An asparagine of the kind that bromodomains use to recognize acetylated lysine marks this site on the bromo domain of Bromodomain-containing protein C631.02, from Schizosaccharomyces pombe. Nearby lie nonpolar side chains, several polar groups and a stretch rich in arginine.

Target sequence: PMTKEQHKYIHAMLRQLRRGRDSIPFRAPVDPVKQNIPDYPTIIKNPIDLGTMQKKFSSGVYSSAQHFIDDMNLMFSNCFLYNGTESPVGVMGKNLQATFERQLKQL

Starting minibinder, 65 residues: VAALLALLSGFFSAREQLLILQNEYLKFIRNRPPSEISEEEMEEYYELFDELDDEIAREDEEEEQ

The predicted pose of the binder on its target:
Amino acid sequence: PMTKEQHKYIHAMLRQLRRGRDSIPFRAPVDPVKQNIPDYPTIIKNPIDLGTMQKKFSSGVYSSAQHFIDDMNLMFSNCFLYNGTESPVGVMGKNLQATFERQLKQL
Amino acid sequence: VAALLALLSGFFSAREQLLILQNEYLKFIRNRPPSEISEEEMEEYYELFDELDDEIAREDEEEEQ
């Protein structure tokens, strides 16, 4: 189960991760039609984003810190699978992942 | 720019504005090398993203009350 200290830390982490240029692809759900990437749903079966994670976190859906970490890792995995690690979006994902992992060490 | 000014008008909710802005930004960068994009123009985008995220966070906190 998630402790009060973990809850406060993850809340702050989500706020920080949602800022800056590297988070932009991840702040809301991918819209394949509006972004003109119609193959996205054929490749990514379990989409997730920071906005959705914030709603899940606020609603008490995350029963443990590990459940939150699993969603974060899923988000990065989706990004790299669809975009590759060397595309503009892939590079943003790598940078955000590095920030996440640094902050995760302090948890 | 004109789309960005419309977002500032407040006709759309903060969540709708974020979706519009995110979709415009991602279409834009997928098709262009970074060298063709002025940093000053991109900074305006980044400031708007941060402002919208702050508004959404305030709305989320109110819903938790």

All structures and binding outcomes here are computed, and none is measured. The starting binder meets the target with its second and third helices. Each mutant is made from the best design so far, called the template, and is compared with it.

## Position 46

Should Tyr46Phe be avoided? Not necessarily; it is predicted to be neutral. On the binder's third helix, either ring rests against the target's Arg21 and Ile24, which suggests that this packing does not need the hydroxyl. The template keeps tyrosine.

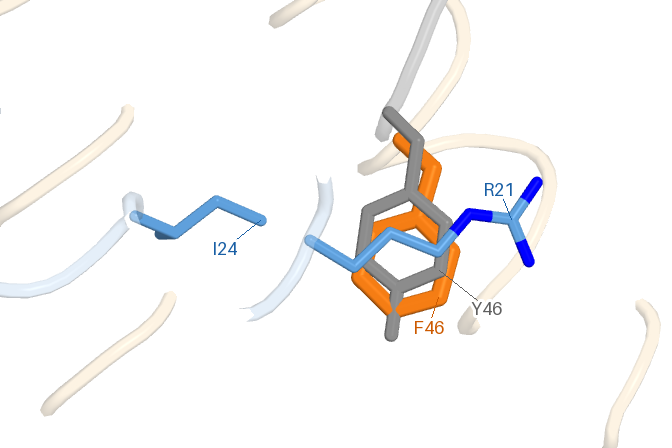
Tyr46Phe, with the old side chain in gray, the new one in orange and the target's Arg21 and Ile24 in blue. In every panel, a dashed line is a polar contact in that particular model; the text goes by what most predictions agree on, which may be fewer bonds.

## Positions 19 and 61

Is the binder weaker or stronger with Leu19Trp and Glu61His? Neither, by prediction. On the second helix, Leu19 only grazes the target's Ala28, whereas tryptophan spreads over target Ala28, Pro29, Asp31 and Lys34 and hydrogen bonds to the Pro29 backbone. His61, on the third helix, just reaches target His11. A wider footprint need not make a better design, and neither substitution is kept.

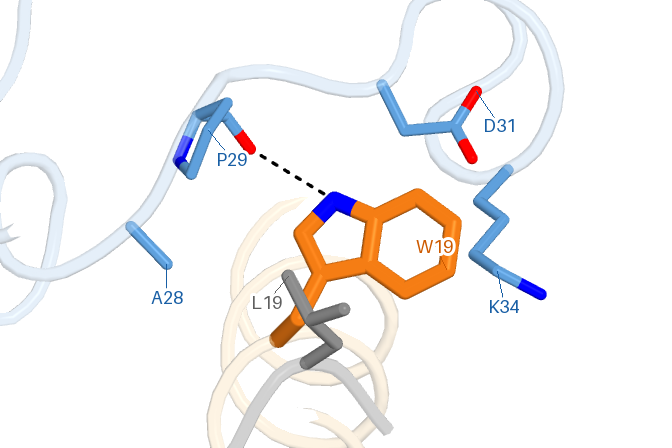
Leu19Trp beside the target's Ala28, Pro29, Asp31 and Lys34.

## Position 30

Is binding gained or reduced with Arg30Gln? Neither; modelled binding is about the same. On the second helix, arginine hydrogen bonds to the target's Gln35 and Asn83 and leans on its Ile37. Glutamine holds the last two contacts and trades the first for packing against target Val89. A positive charge seems dispensable here, but the template stays as it is.

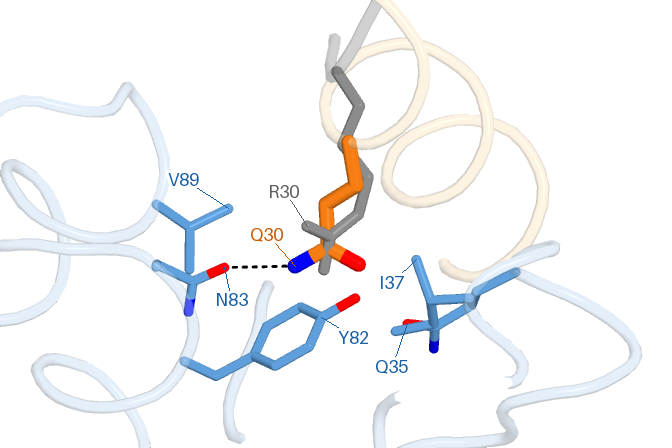
Arg30Gln among the target's Gln35, Ile37, Tyr82, Asn83 and Val89.

## Position 27

Gain, loss or no change from Lys27Arg? No change is predicted. Lysine on the second helix lies against the target's Gln35. Arginine preserves the charge, but the mutant cannot be placed reliably on the target, so its contacts offer no explanation. Lysine stays.

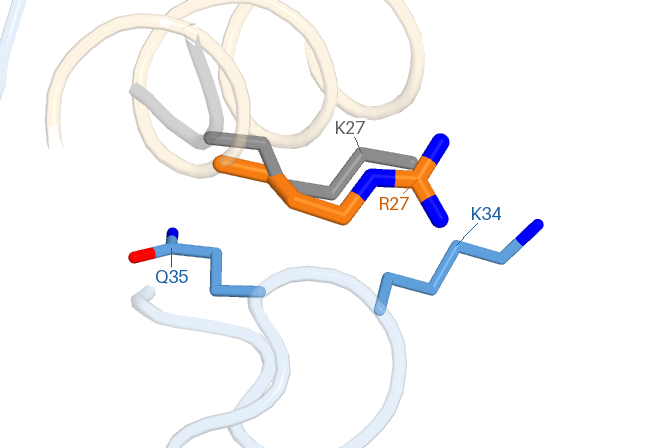
Lys27Arg near the target's Lys34 and Gln35.

## Position 61

Should Glu61Ala be avoided? No, it slightly improves predicted binding. Neither side chain makes a lasting contact with the target from this spot late in the third helix. Elsewhere, the binder's Gln22 gains a hydrogen bond to the backbone of target Pro25, but nothing local explains the small benefit. Ala61 enters the template.

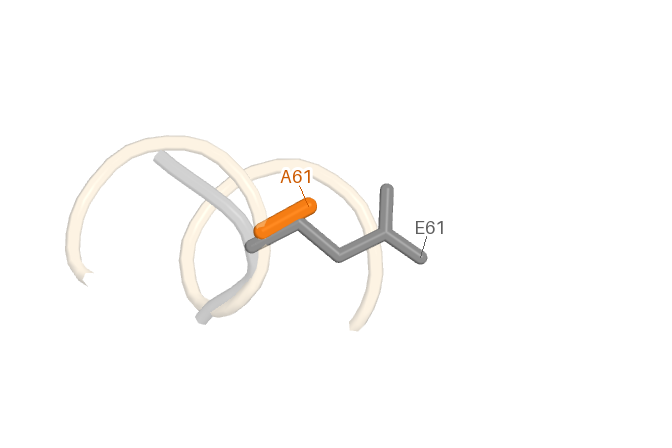
Glu61Ala, with the old binder laid onto the new pose and no target residue close enough to draw.

## Positions 46 and 49

Do Tyr46Asn and Phe49Glu make the binder weaker or stronger? Weaker, in the prediction. In the template, these third-helix rings together cover the target's Arg21, Ile24 and Arg27, and the tyrosine also hydrogen bonds to that Arg21. The mutant has no dependable pose. Smaller polar groups probably cover this surface poorly, though the two effects cannot be separated. Both rings stay.

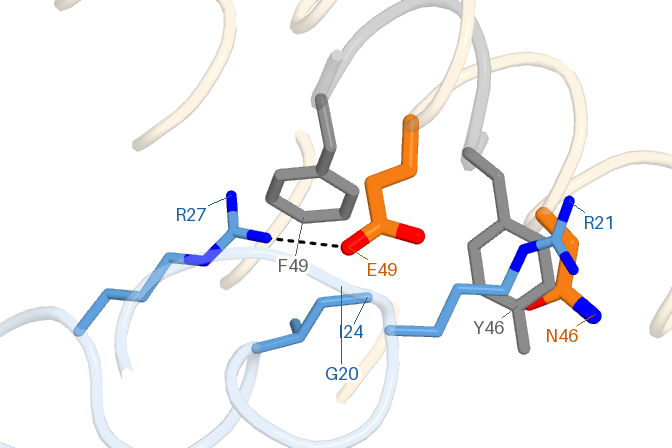
Tyr46Asn and Phe49Glu with the target's Gly20, Arg21, Ile24 and Arg27.

## A ring at position 30

Is binding gained or reduced with Arg30Tyr? Gained, as modelled. Arginine touches the target's Ile37 and hydrogen bonds to its Gln35. Tyrosine settles among target Ile37, Tyr82, Asn83 and Val89 and hydrogen bonds to Asn83, while the binder's Asn31 gains bonds to target Asn36 and the Gln35 backbone.

Glutamine at position 30 also reaches target Asn83 without benefit, so the ring's broader packing is the likelier cause. Tyr30 joins Ala61 in the template.

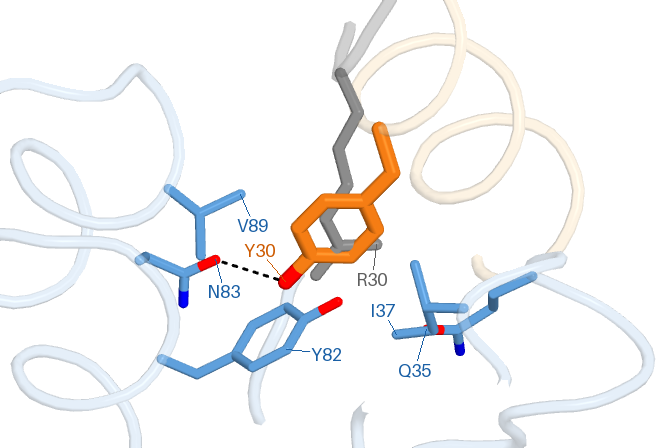
Arg30Tyr among the target's Gln35, Ile37, Tyr82, Asn83 and Val89.

## Positions 30 and 50

Gain, loss or no change from Tyr30Arg with Asp50Glu? A predicted loss. Arginine still hydrogen bonds to the target's Asn83 but gives up the ring's packing against target Tyr82 and Val89. On the third helix, either acid at position 50 forms a salt bridge with target Arg21. Removing the ring plausibly costs something, though the longer acid may too. Neither substitution is kept.

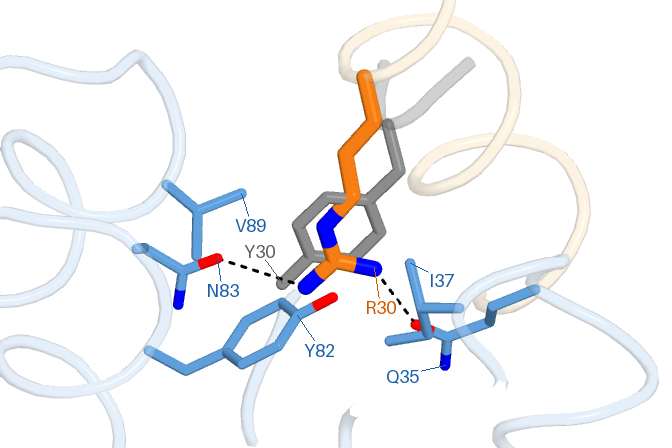
Tyr30Arg with the target's Gln35, Ile37, Tyr82, Asn83 and Val89.

## Positions 25 and 43

Should Tyr25Val with Glu43Ile be avoided? No, the pair greatly boosts predicted binding. On the second helix, Tyr25 touches the target's Ile24 and Met92, while valine touches only Ile24. On the third, Glu43 forms a salt bridge with target Arg21, while isoleucine finds no regular partner.

Elsewhere, binder Leu26 now meets target Ile24, binder Gln22 hydrogen bonds to target Arg27, and the backbone of binder Lys27 bonds to target Gln35. A smaller side chain may let the second helix seat better, but this mutant alone cannot assign the credit. Both substitutions enter the template.

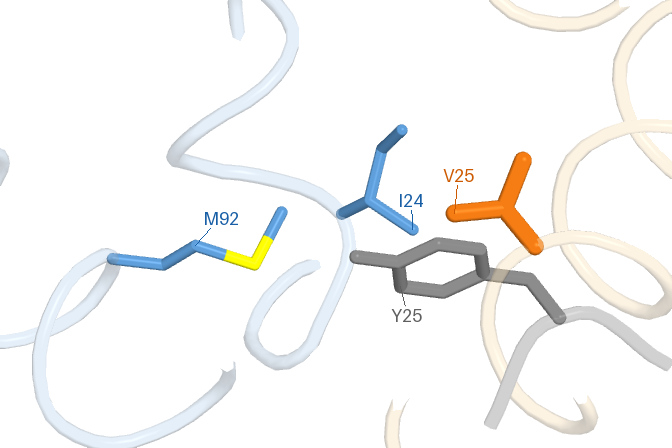
Tyr25Val beside the target's Ile24 and Met92.

## Positions 49 and 61

Is the binder weaker or stronger with Phe49Met and Ala61Glu? Far weaker, by prediction. Phe49 spans the target's Gly20, Arg21, Ile24 and Arg27, and methionine retains only Ile24. Either residue at position 61 merely brushes target Arg15. Since exchanging glutamate and alanine there has only a slight effect in the earlier mutant, the missing ring is the main suspect, though it is not tested alone. The template is unchanged.

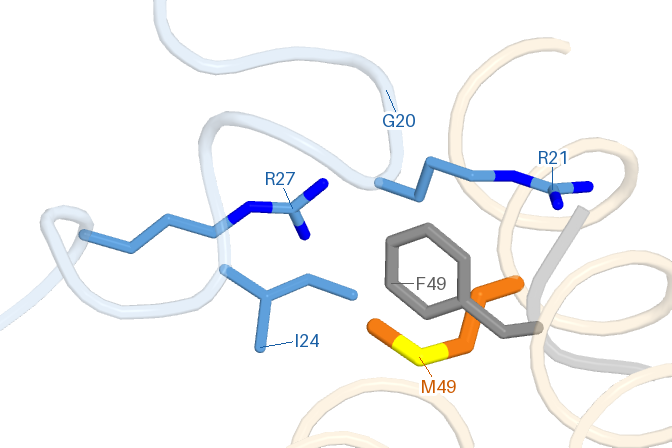
Phe49Met against the target's Gly20, Arg21, Ile24 and Arg27.

## Positions 30 and 49

Is binding gained or reduced with Tyr30Phe and Phe49Leu? Computed binding is sharply reduced. In this template, Tyr30 lies against the target's Gln35, Ile37 and Val89, and Phe49 covers the patch around target Ile24. The mutant removes a hydroxyl from one and the flat ring from the other. Its placement is uncertain and either change could be responsible, so both original residues remain of interest and stay in the template.

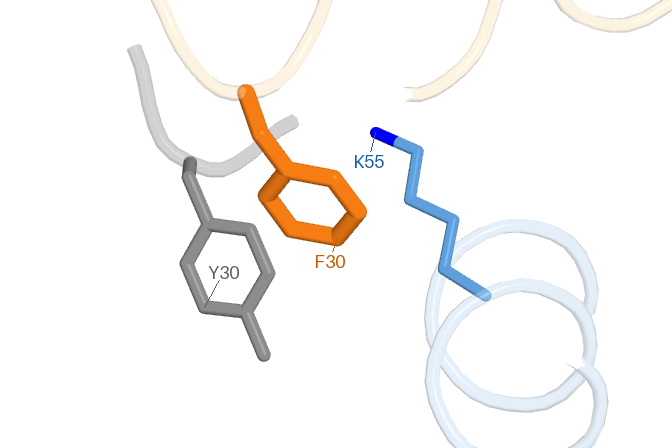
Tyr30Phe, with the old binder laid onto the new pose and the target's Lys55 drawn.

## Position 32

Gain, loss or no change from Arg32Asn? A large predicted loss. From the loop between the second and third helices, Arg32 forms a salt bridge with the target's Asp39, hydrogen bonds to its Tyr82, lies along its Ile37 and makes a backbone hydrogen bond with its Asn36. Asparagine sustains none of these, and the binder shifts. It probably lacks both the reach and the charge for this site. Arginine stays.

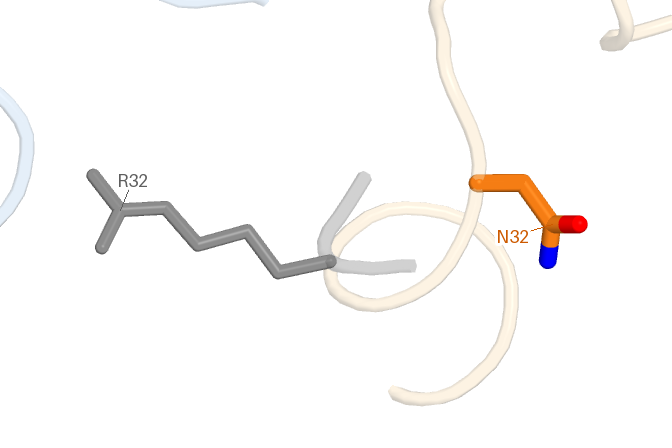
Arg32Asn, with the old binder laid onto the new pose and no target residue near enough to show.

## Position 50

Should Asp50Glu be avoided? Yes, predicted binding drops steeply. Aspartate pairs with the target's Arg21, while the mutant yields no trustworthy pose. Glutamate has the same charge and one more methylene, so geometry may matter. Yet it does form that salt bridge alongside Tyr30Arg, so the contacts leave the size of the loss unexplained. Aspartate stays.

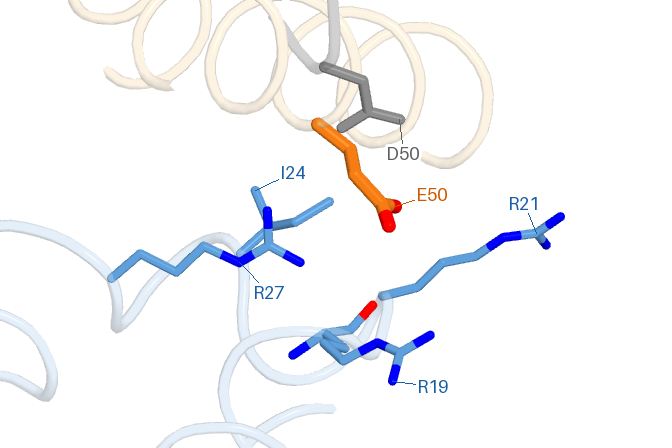
Asp50Glu, with the old binder laid onto the new pose, near the target's Arg19, Arg21, Ile24 and Arg27.

## Position 25

Does Val25Tyr make the binder weaker or stronger? Far weaker, as modelled. Tyrosine regains the target's Met92, but the binder's Gln22, Leu26 and Lys27 lose the contacts they acquired when valine arrived. Because Ile43 remains, this mutant isolates position 25 and points to valine as the main source of the earlier gain. The bulky ring seems to win its own contact at its neighbors' expense. Valine stays.

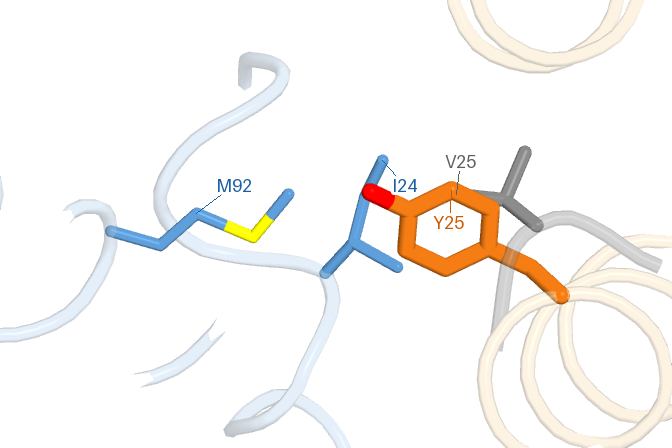
Val25Tyr beside the target's Ile24 and Met92.

## Position 33

Is binding gained or reduced with Pro33Thr? Neither; it is expected to stay about level. This loop proline only skims the target's Asn36, and threonine skims target Lys34, Gln35 and Asn36. Such light contact may explain the tolerance, in contrast to the binder's adjacent Arg32. The template keeps proline.

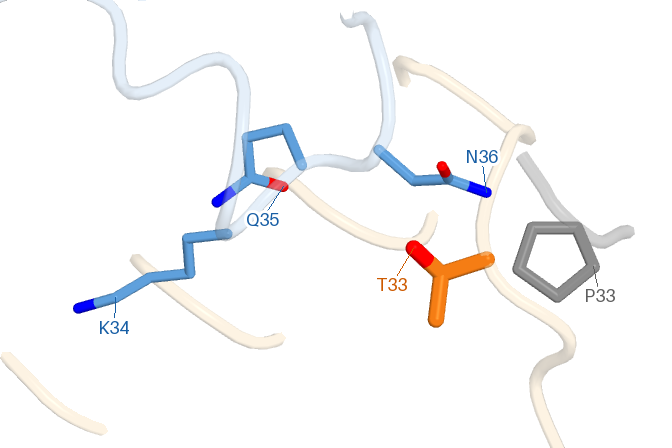
Pro33Thr near the target's Lys34, Gln35 and Asn36.

## Positions 49 and 60

Gain, loss or no change from Phe49His with Asp60Glu? A large loss is predicted. Histidine still meets the target's Arg21 and Ile24 but misses its Gly20 and Arg27, which phenylalanine covers. Farther along the third helix, either acid at position 60 hardly reaches target Arg15. The smaller, more polar ring is the likelier cause, though the substitutions are not separated. Neither is kept.

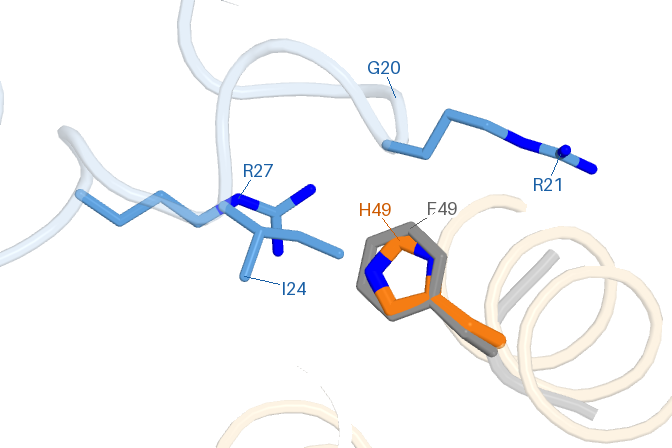
Phe49His against the target's Gly20, Arg21, Ile24 and Arg27.

## Positions 46 and 47

Should Tyr46Asp with Glu47Trp be avoided? Yes, computed binding falls a long way. On the third helix, Tyr46 rests on the target's Arg21, which Glu47 only grazes. The mutant cannot be positioned with confidence. A need for a ring at position 46 would fit the phenylalanine and asparagine mutants too, but the added tryptophan may also interfere. The template is unchanged.

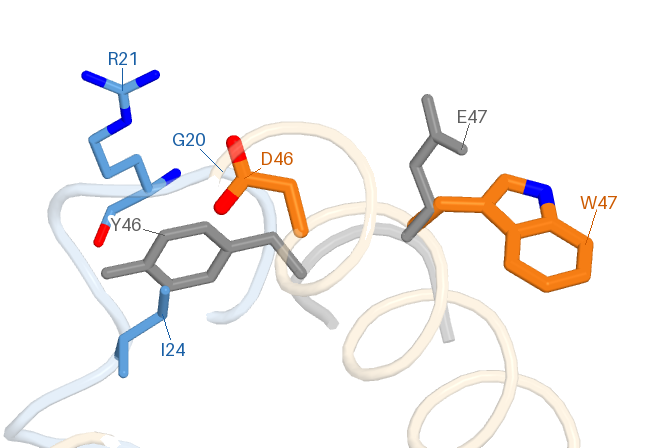
Tyr46Asp and Glu47Trp, with the old binder laid onto the new pose, near the target's Gly20, Arg21 and Ile24.

## What the target favors

The best design carries Tyr25Val, Arg30Tyr, Glu43Ile and Glu61Ala. It is predicted to bind far better than the starting binder, and its interface is modelled with moderate confidence.

Final sequence: VAALLALLSGFFSAREQLLILQNEVLKFIYNRPPSEISEEEMIEYYELFDELDDEIAREDAEEEQ

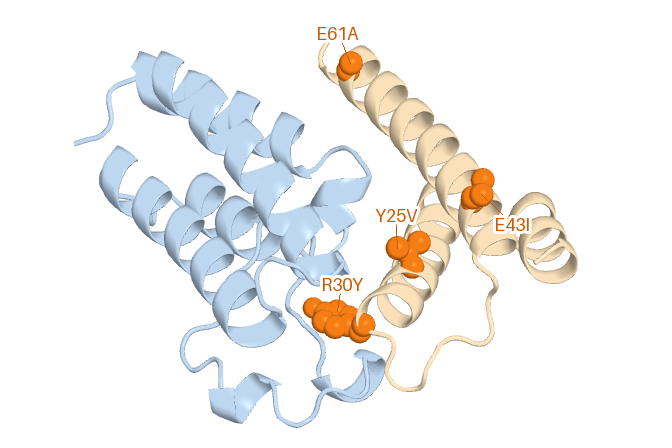
The whole final complex, with the target in pale blue, the binder in pale orange and side chains that differ from the start as orange spheres.

On the binder's second helix, the predictions favor a compact valine at position 25 against the target's Ile24, and tyrosine at position 30 against its Gln35, Ile37 and Val89. The hydrogen bond from that tyrosine to target Asn83 is absent from the final interface, which again suggests that packing matters more. The binder's Leu26 and Ile29 extend the nonpolar face, while its Gln22 and Asn23 hydrogen bond to target Arg27 and Gln35, respectively. In the loop, the predictions favor a long, positive arginine at position 32 that reaches target Asp39 and Tyr82.

On the third helix, they favor rings and acids facing the target's arginines. Phenylalanine is preferred at position 49 and an aromatic residue at 46, although every loss at these positions comes from a double mutant. The binder's Asp50 pairs with target Arg21, its Asp53 with target Arg19 and Arg27, its Asp54 with target Arg19, and its Glu64 with target Arg15. Of these acids, only Asp50 is tested.

The predictions argue against a bulky ring at binder position 25, a short neutral residue at 32, giving up the six-membered rings at 46 and 49, and lengthening the acid at 50.